An antibody Fv on the helical face of a LAGLIDADG homing endonuclease

A histidine stands out on this target: it sits on a helix, a polar ring among tyrosine, phenylalanine, leucine and valine side chains, with acidic residues nearby. The protein is a LAGLIDADG homing endonuclease from Bacillota, possibly one domain of it, and the binder is an antibody Fv. All structures and outcomes here are computed, not measured, so every statement about binding is a prediction.

Target sequence: MVDNNTIMESGICIECGAKGIDGLSCYEMFQFPLVWEHNDPKLYDLHFWLVSCYMIQHPSNYTEDGYNLLIKLFTHAYDNKWGTDYILRKNRELVLKIGKITNPLPNHKRKRIYRKWSMTIEDIYINGEKNAINNISKWRDMIRKDLQI

Starting heavy and light chains, the first current lead: VH: DVQLQESGPSLVKPSQTLSLTCSVTGDSISSYYLSWIRKFPGNRLEYMGYVLDFFFIVYNPSLKSRISITRDTSKNQYYLDLNSVTTEDTATYYCANWGYDYWGQGTLVTVSA VL: DIVLTQSPATLSVTPGNSVSLSCRASQSIKILFHWYQQKSHESPRLLIKYGKILESGIPSRFSGSGSGTDFTLSINSVETEDFGMYFCQQLVSINKTFGGGTKLEIK

Here is the predicted structure of the unmutated complex.
Amino acid sequence: MVDNNTIMESGICIECGAKGIDGLSCYEMFQFPLVWEHNDPKLYDLHFWLVSCYMIQHPSNYTEDGYNLLIKLFTHAYDNKWGTDYILRKNRELVLKIGKITNPLPNHKRKRIYRKWSMTIEDIYINGEKNAINNISKWRDMIRKDLQI
Amino acid sequence: DVQLQESGPSLVKPSQTLSLTCSVTGDSISSYYLSWIRKFPGNRLEYMGYVLDFFFIVYNPSLKSRISITRDTSKNQYYLDLNSVTTEDTATYYCANWGYDYWGQGTLVTVSA
Amino acid sequence: DIVLTQSPATLSVTPGNSVSLSCRASQSIKILFHWYQQKSHESPRLLIKYGKILESGIPSRFSGSGSGTDFTLSINSVETEDFGMYFCQQLVSINKTFGGGTKLEIK
Repeated sequence: MVDNNTIMESGICIECGAKGIDGLSCYEMFQFPLVWEHNDPKLYDLHFWLVSCYMIQHPSNYTEDGYNLLIKLFTHAYDNKWGTDYILRKNRELVLKIGKITNPLPNHKRKRIYRKWSMTIEDIYINGEKNAINNISKWRDMIRKDLQI
Repeated sequence: DVQLQESGPSLVKPSQTLSLTCSVTGDSISSYYLSWIRKFPGNRLEYMGYVLDFFFIVYNPSLKSRISITRDTSKNQYYLDLNSVTTEDTATYYCANWGYDYWGQGTLVTVSA
Repeated sequence: DIVLTQSPATLSVTPGNSVSLSCRASQSIKILFHWYQQKSHESPRLLIKYGKILESGIPSRFSGSGSGTDFTLSINSVETEDFGMYFCQQLVSINKTFGGGTKLEIK
């Protein structure tokens, strides 16, 4: 993943459909909750969910195998209510068994396919830091539901 | 407290690969979120890239064809490789955590024939 | 990408006086913005995070203000230990651009 900037057309992410608030791309909006975590340990406890929710909605960053690994890790962690330390250990085990995870193509050459989601990074960004814990938790729940697996 | 320390060669020849290590001690949280920054002669700072857990690696686009950032969680170490260096890559190289409140002391790398 | 313009390039001050350092962004970055101090032969030191929040261990004579595009670092009653370089950084774009720096030196 050499360049993770998202492609926006008319202010809409061509991959996840999020609206670019304040003229920001999805990647740029994603930087805000990452920085908010620095000030809030409870928000940091949701770090895996924040990152995985964003990544699941931007599959162009991954190989097919890498994306399937991410989906499997997310759904198993969600369904079994895994804690952060256990998730990190499982992630390391899975990565060791699978080859290339990130898409080797330059960002501008990656294939992007739109998928509609019930909730995106737009909803996290626009509702601000004070609502982030609740909204990241909801984002996780909505993605799990939208995946239908 | 977190402590970060850069290590590696101080002199690299043009066209070679510059390879540096950042060793992290202390709080384990910062060992997952590490950035590389360099300072050129003339006091210009450049963000190079960072790695998070969960497959999230970001490079400065100006470096993306030459840079690789990797980690070894068993050693609490992060690695920077910069390929095909030129004299323009002469700089002091720093590692820092994602909050930028902890920095290594820096290591000067000179690229010279 | 987002350009940060710091001014002035050099600021000469007598200890005890107060100063303000400017950093202007080419587009809005809201509050994702940090100030750093770097003394000769030292690593950068985070002073102010999110434009206005004082980092732990930083003296209260330092303060930050602004949001959006115009940010100011203020030092009330400069002390001799405050001389050195000051950098701003934006955290919004992929390049996480730094400003060119302001040198604070003794008058």

Residues are numbered sequentially along each chain. The histidine is target His47, which heavy-chain Tyr33 both packs against and hydrogen-bonds. Heavy-chain Phe54, Phe55 and Phe56 cover the greasy surface around Phe48, Leu69 and Met55, while the light chain lies along the helix carrying Gln31, Phe32 and Val35.

The first variant carries the light-chain substitution K30R. Lys30, in CDR-L1, forms a salt bridge with target Asp22 and packs on Phe32. The change is expected to leave affinity about the same, and Lys30 stays. Arg30 keeps both contacts and adds a hydrogen bond to Tyr125. Probably the positive charge matters more here than the group that carries it.

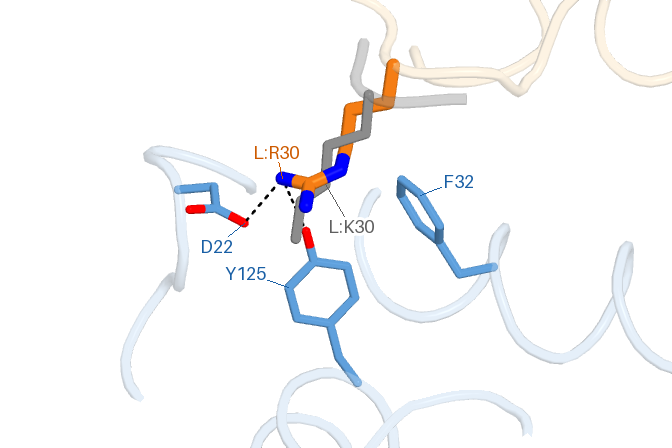
Light-chain K30R near target Asp22, Phe32 and Tyr125, with the old side chain in gray, the new one in orange and the target's residues in blue. Dashes in these pictures mark polar contacts in a single prediction; the text follows the consensus of the predictions, so the two can differ.

Light-chain V92P alters CDR-L3, where Val92 packs on target Glu28. This variant is expected to reduce affinity, so the valine is kept. Pro92 makes no steady contact, and heavy-chain Phe54 and Phe55 lose packing on Leu88, Tyr62 and Leu69. Proline's rigid backbone may suit this loop poorly.

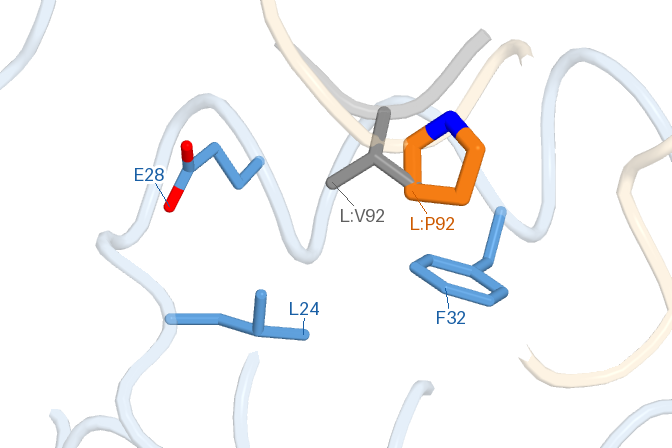
Light-chain V92P near target Leu24, Glu28 and Phe32.

Heavy-chain Y59S replaces a CDR-H2 tyrosine that has no steady contact with the target. Affinity is expected to be essentially unchanged, and the current lead keeps Tyr59. Ser59 makes no steady contact either, which fits the flat result.

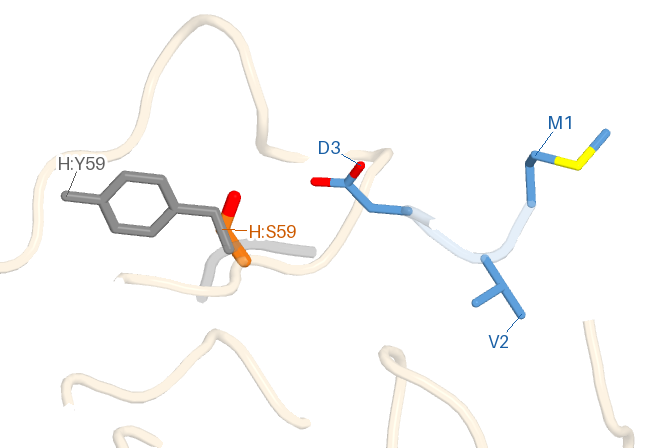
Heavy-chain Y59S near target Met1, Val2 and Asp3.

Light-chain K30G returns to the lysine that pairs with target Asp22 and packs on Phe32. Removing this side chain is expected to reduce affinity, and Lys30 remains. The placement of Gly30 is uncertain in the model, so its surroundings cannot be read closely. Still, glycine has no charge to offer Asp22, a likely part of the loss.

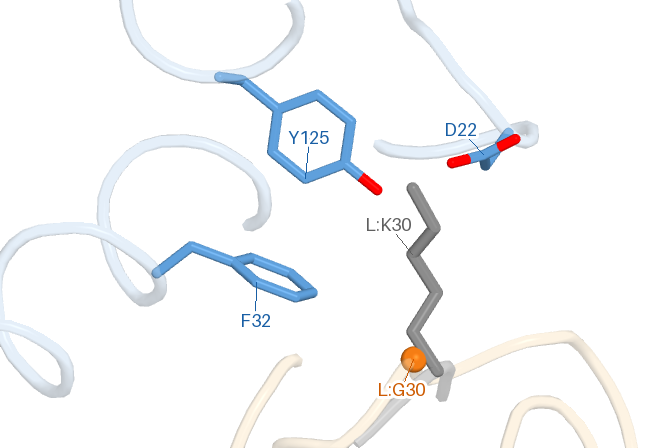
Light-chain K30G near target Asp22, Phe32 and Tyr125.

In light-chain L32F, the CDR-L1 leucine being replaced packs on target Gln31, Phe32 and Val35. The larger aromatic ring is expected to reduce affinity, and Leu32 stays in place. Phe32 of the light chain packs on Glu28 instead and gives up all three earlier contacts, perhaps because it is too bulky for the space leucine fills.

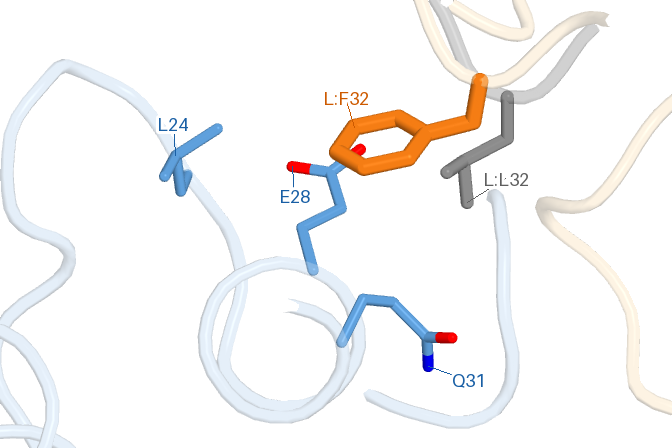
Light-chain L32F near target Leu24, Glu28 and Gln31, with the old binder laid onto the new pose.

Heavy-chain S31R changes a CDR-H1 serine that has no steady contact with the target. This variant is expected to enhance affinity, and Arg31 is carried forward in the new current lead. Arg31 forms a salt bridge with Asp45, and its backbone hydrogen-bonds to Tyr44. The pose also shifts: heavy-chain Phe54 leaves Phe48 and Leu88 for Val95, Tyr32 leaves Leu88, and Trp98 gains a hydrogen bond to the backbone of Leu34. The new charge pairing may help, though the shift makes its share hard to judge.

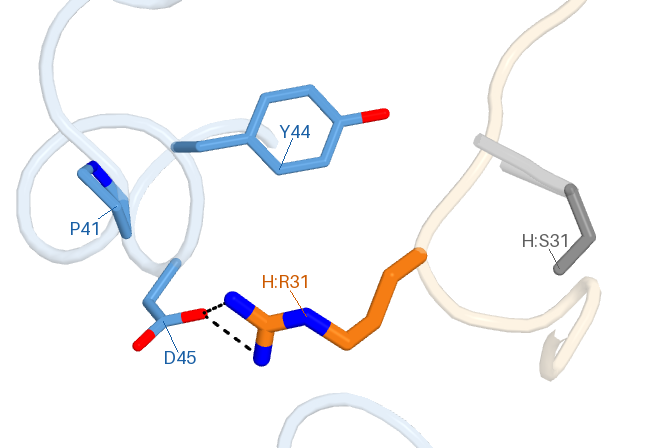
Heavy-chain S31R near target Pro41, Tyr44 and Asp45, with the old binder laid onto the new pose.

Heavy-chain R31M tests the same position, replacing the arginine that pairs with Asp45 and hydrogen-bonds through its backbone to Tyr44. Affinity is expected to be about the same, and Arg31 is retained. Met31 only grazes Tyr44, and heavy-chain Tyr33 no longer packs there, while Phe55 gains Val95 and Phe54 loses it. Since the salt bridge disappears without a predicted cost, it may not be what made arginine better than serine.

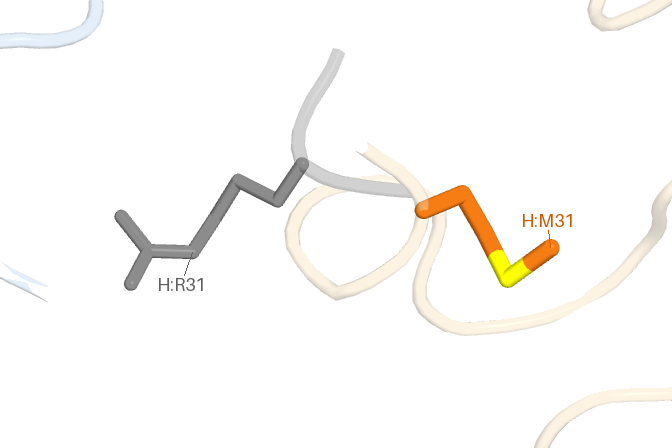
Heavy-chain R31M with the old binder laid onto the new pose, where no target residue is close enough to be drawn.

Heavy-chain Y50P replaces a CDR-H2 tyrosine that touches target His47 only lightly. The substitution is expected to reduce affinity greatly, and Tyr50 stays. Pro50 makes no steady contact and the pose shifts. Heavy-chain Phe54 gains His47, Phe48 and Leu88 but loses Val95; Phe55 loses its backbone hydrogen bond to Tyr62 and its packing on Asn91. So small a direct contact cannot explain so large a loss; proline's constraint on the backbone is a more plausible cause.

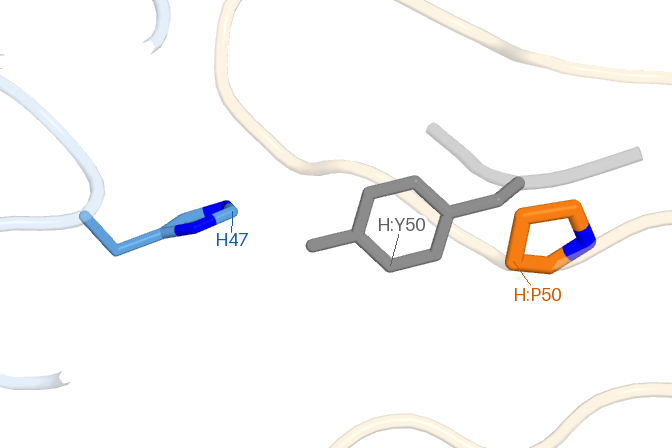
Heavy-chain Y50P near target His47.

Heavy-chain Y33I changes the CDR-H1 tyrosine that packs on target Tyr44 and His47. It is expected to reduce affinity, so Tyr33 is kept. Ile33 still packs on His47 but not on Tyr44, and Arg31 loses its salt bridge with Asp45. Heavy-chain Phe54 and Phe55 also exchange some partners, and the backbone of Asp53 gains a hydrogen bond to Asn91. Isoleucine lacks tyrosine's aromatic ring and hydroxyl, which probably suit this partly polar, aromatic patch better.

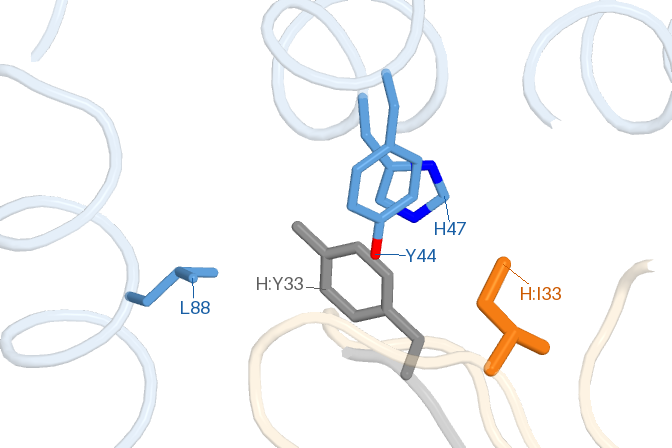
Heavy-chain Y33I near target Tyr44, His47 and Leu88.

Light-chain S93E places an acid in CDR-L3, where Ser93 lightly touches target Tyr27. Affinity is expected to fall sharply, and Ser93 remains. Glu93 has the same light touch, but light-chain Lys30 loses its packing on Asp22 and Tyr50 its hydrogen bond to Asn39; Ile94 gains Asn5 and heavy-chain Phe55 gains Val95. The added negative charge may be unwelcome on a side of the target that already holds Asp22 and Glu28.

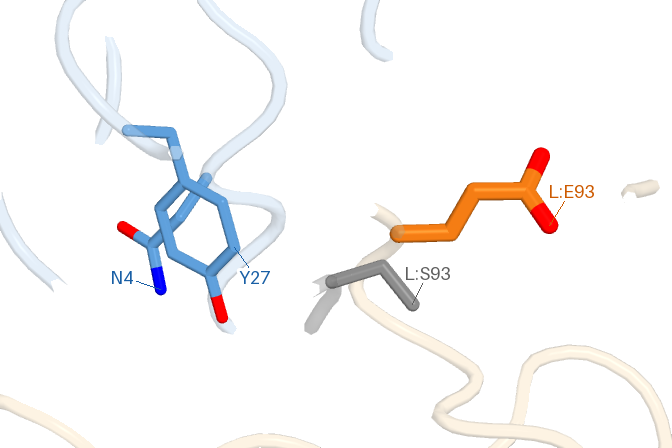
Light-chain S93E near target Asn4 and Tyr27.

Light-chain Y50M replaces a CDR-L2 tyrosine that packs on target Val35 and Asn39 and hydrogen-bonds to Asn39 and the backbone of Val35. Despite those polar contacts, the change is expected to enhance affinity greatly, and Met50 joins Arg31 in the new current lead. Met50 gives up the hydrogen bonds and packs on Val35, Trp36 and Asn39. Elsewhere, heavy-chain Tyr32 gains Leu88, and Trp98 gains Tyr44 and a hydrogen bond to Glu37 but loses the one to the backbone of Leu34. Methionine's flexible, greasy side chain probably suits Val35 and Trp36.

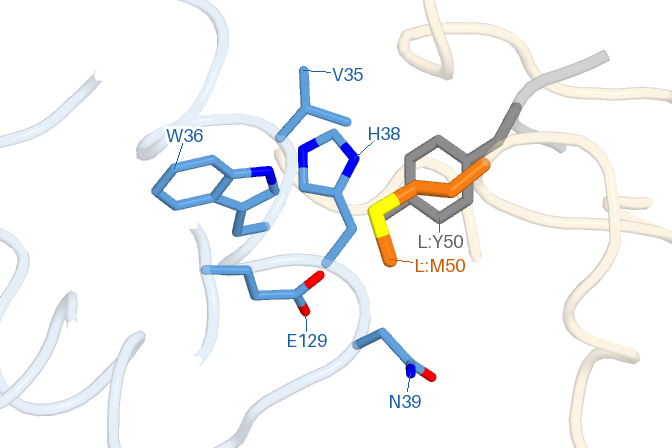
Light-chain Y50M near target Val35, Trp36, His38, Asn39 and Glu129.

Heavy-chain F55M alters a CDR-H2 phenylalanine with many partners: it packs on target Met55, Tyr62, Leu69, Leu70, Val95 and Ile101, and its backbone hydrogen-bonds to Tyr62. Affinity is nevertheless expected to be about the same, and Phe55 stays. Met55 of the heavy chain keeps the backbone bond but packs only on Leu70. Both side chains are hydrophobic, which may be enough here, though the contacts alone would suggest a loss.

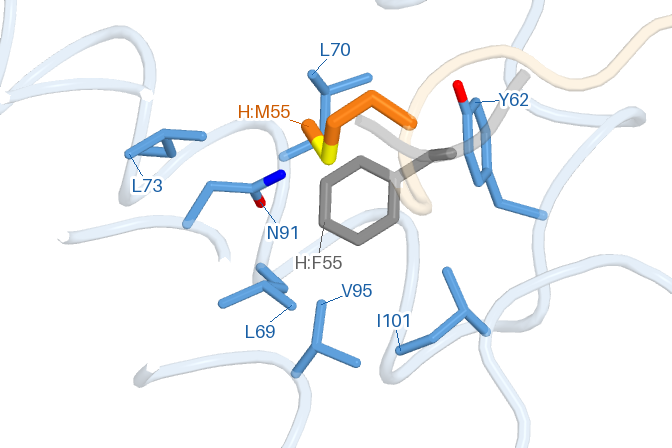
Heavy-chain F55M near target Tyr62, Leu69, Leu70, Leu73, Asn91, Val95 and Ile101.

Light-chain L91V shortens a CDR-L3 leucine that packs on target Val35. This is expected to reduce affinity greatly, and Leu91 is kept. Val91 merely brushes Gln31 and Val35, and three heavy-chain contacts vanish: Tyr32 with Leu88, Phe55 with Tyr62, and the Trp98 hydrogen bond to Glu37. The smaller side chain probably fills the space beside Val35 less well.

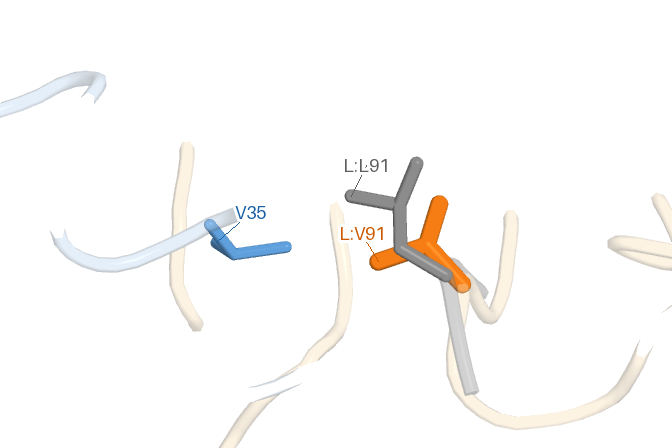
Light-chain L91V near target Val35.

Heavy-chain Y100L removes a CDR-H3 tyrosine that packs on target His38. Affinity is expected to hold steady, and Tyr100 is retained. Leu100 has only slight contact with His38, while light-chain Val92 gains packing on Phe32. An aromatic ring seems not to be essential at this position.

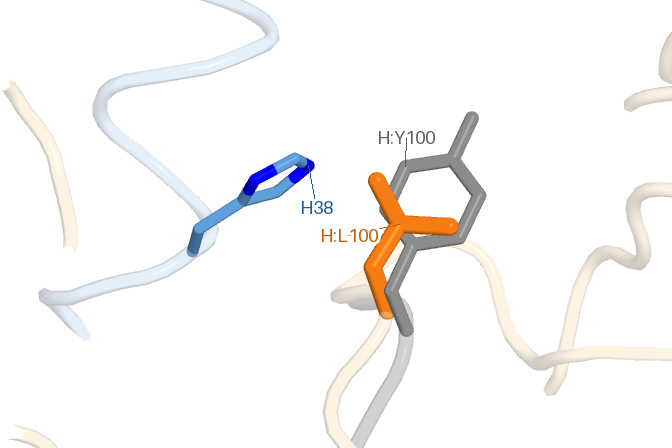
Heavy-chain Y100L near target His38.

Heavy-chain V58D introduces an acid in CDR-H2, where Val58 lightly touches target Asn4 and Tyr27. This variant is expected to enhance affinity, and Asp58 enters the new current lead beside heavy-chain Arg31 and light-chain Met50. Asp58 hydrogen-bonds to Asn4 and Tyr27 and packs on Tyr27. Nearby, heavy-chain Phe56 gains Tyr54 and Ile57 gains Val2; farther off, Arg31 regains its backbone bond to Tyr44, while Tyr32 loses Leu88 and Trp98 loses Glu37 and Tyr44. A polar side chain probably suits these polar partners better than valine.

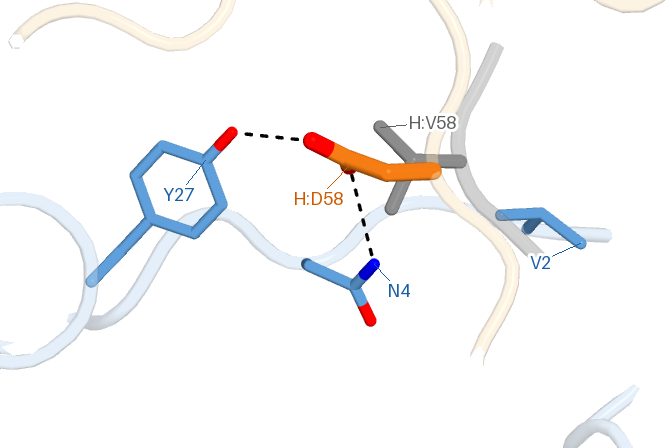
Heavy-chain V58D near target Val2, Asn4 and Tyr27.

Heavy-chain L52I exchanges one greasy CDR-H2 side chain for another; Leu52 packs on target Leu34 and His47. Affinity is expected to be much the same, and Leu52 stays. Ile52 keeps His47 and trades Leu34 for Val51, a similar hydrophobic partner, which fits the result.

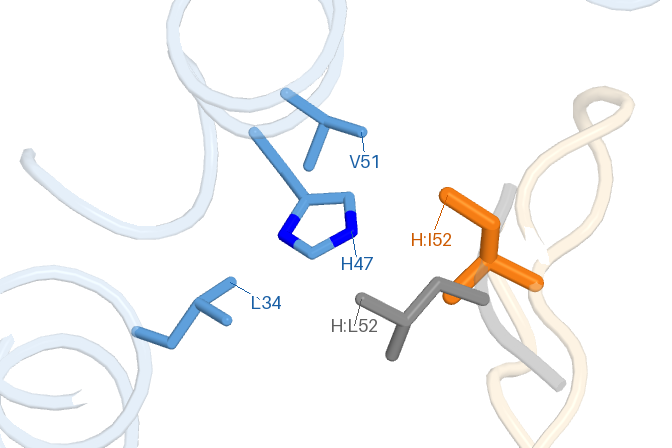
Heavy-chain L52I near target Leu34, His47 and Val51.

The best design overall therefore carries heavy-chain S31R and V58D with light-chain Y50M, and it is expected to bind far more tightly than the start.

Best design, heavy and light chains: VH: DVQLQESGPSLVKPSQTLSLTCSVTGDSISRYYLSWIRKFPGNRLEYMGYVLDFFFIDYNPSLKSRISITRDTSKNQYYLDLNSVTTEDTATYYCANWGYDYWGQGTLVTVSA VL: DIVLTQSPATLSVTPGNSVSLSCRASQSIKILFHWYQQKSHESPRLLIKMGKILESGIPSRFSGSGSGTDFTLSINSVETEDFGMYFCQQLVSINKTFGGGTKLEIK

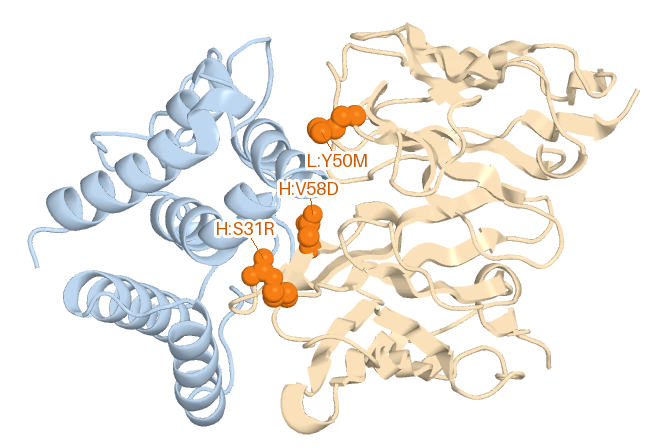
The whole complex, with the target in pale blue, the binder in pale orange and the side chains that differ from the start as orange spheres.

The predictions favor a binder that matches greasy surface with well-sized hydrophobic side chains and places polar groups only where they find partners. On the light chain, position 30 wants a positive charge facing Asp22, from lysine or arginine. Leucine is preferred at 32 over phenylalanine and at 91 over valine, and methionine at 50 over tyrosine, all close to Val35. On the heavy chain, tyrosine is favored over isoleucine at 33, beside His47, and aspartate over valine at 58, beside Asn4 and Tyr27. At 31, arginine improves on serine, but methionine does as well as arginine, so the need for a charge there is unproven.

Other positions are more forgiving: heavy-chain 52 accepts leucine or isoleucine, 55 phenylalanine or methionine, 59 tyrosine or serine, and 100 tyrosine or leucine. Heavy-chain Phe54, Phe56 and Trp98 make broad contact in the model, but no substitution tests them. What to avoid is proline at heavy-chain 50 or light-chain 92, glutamate at light-chain 93, and the loss of the side chain at light-chain 30.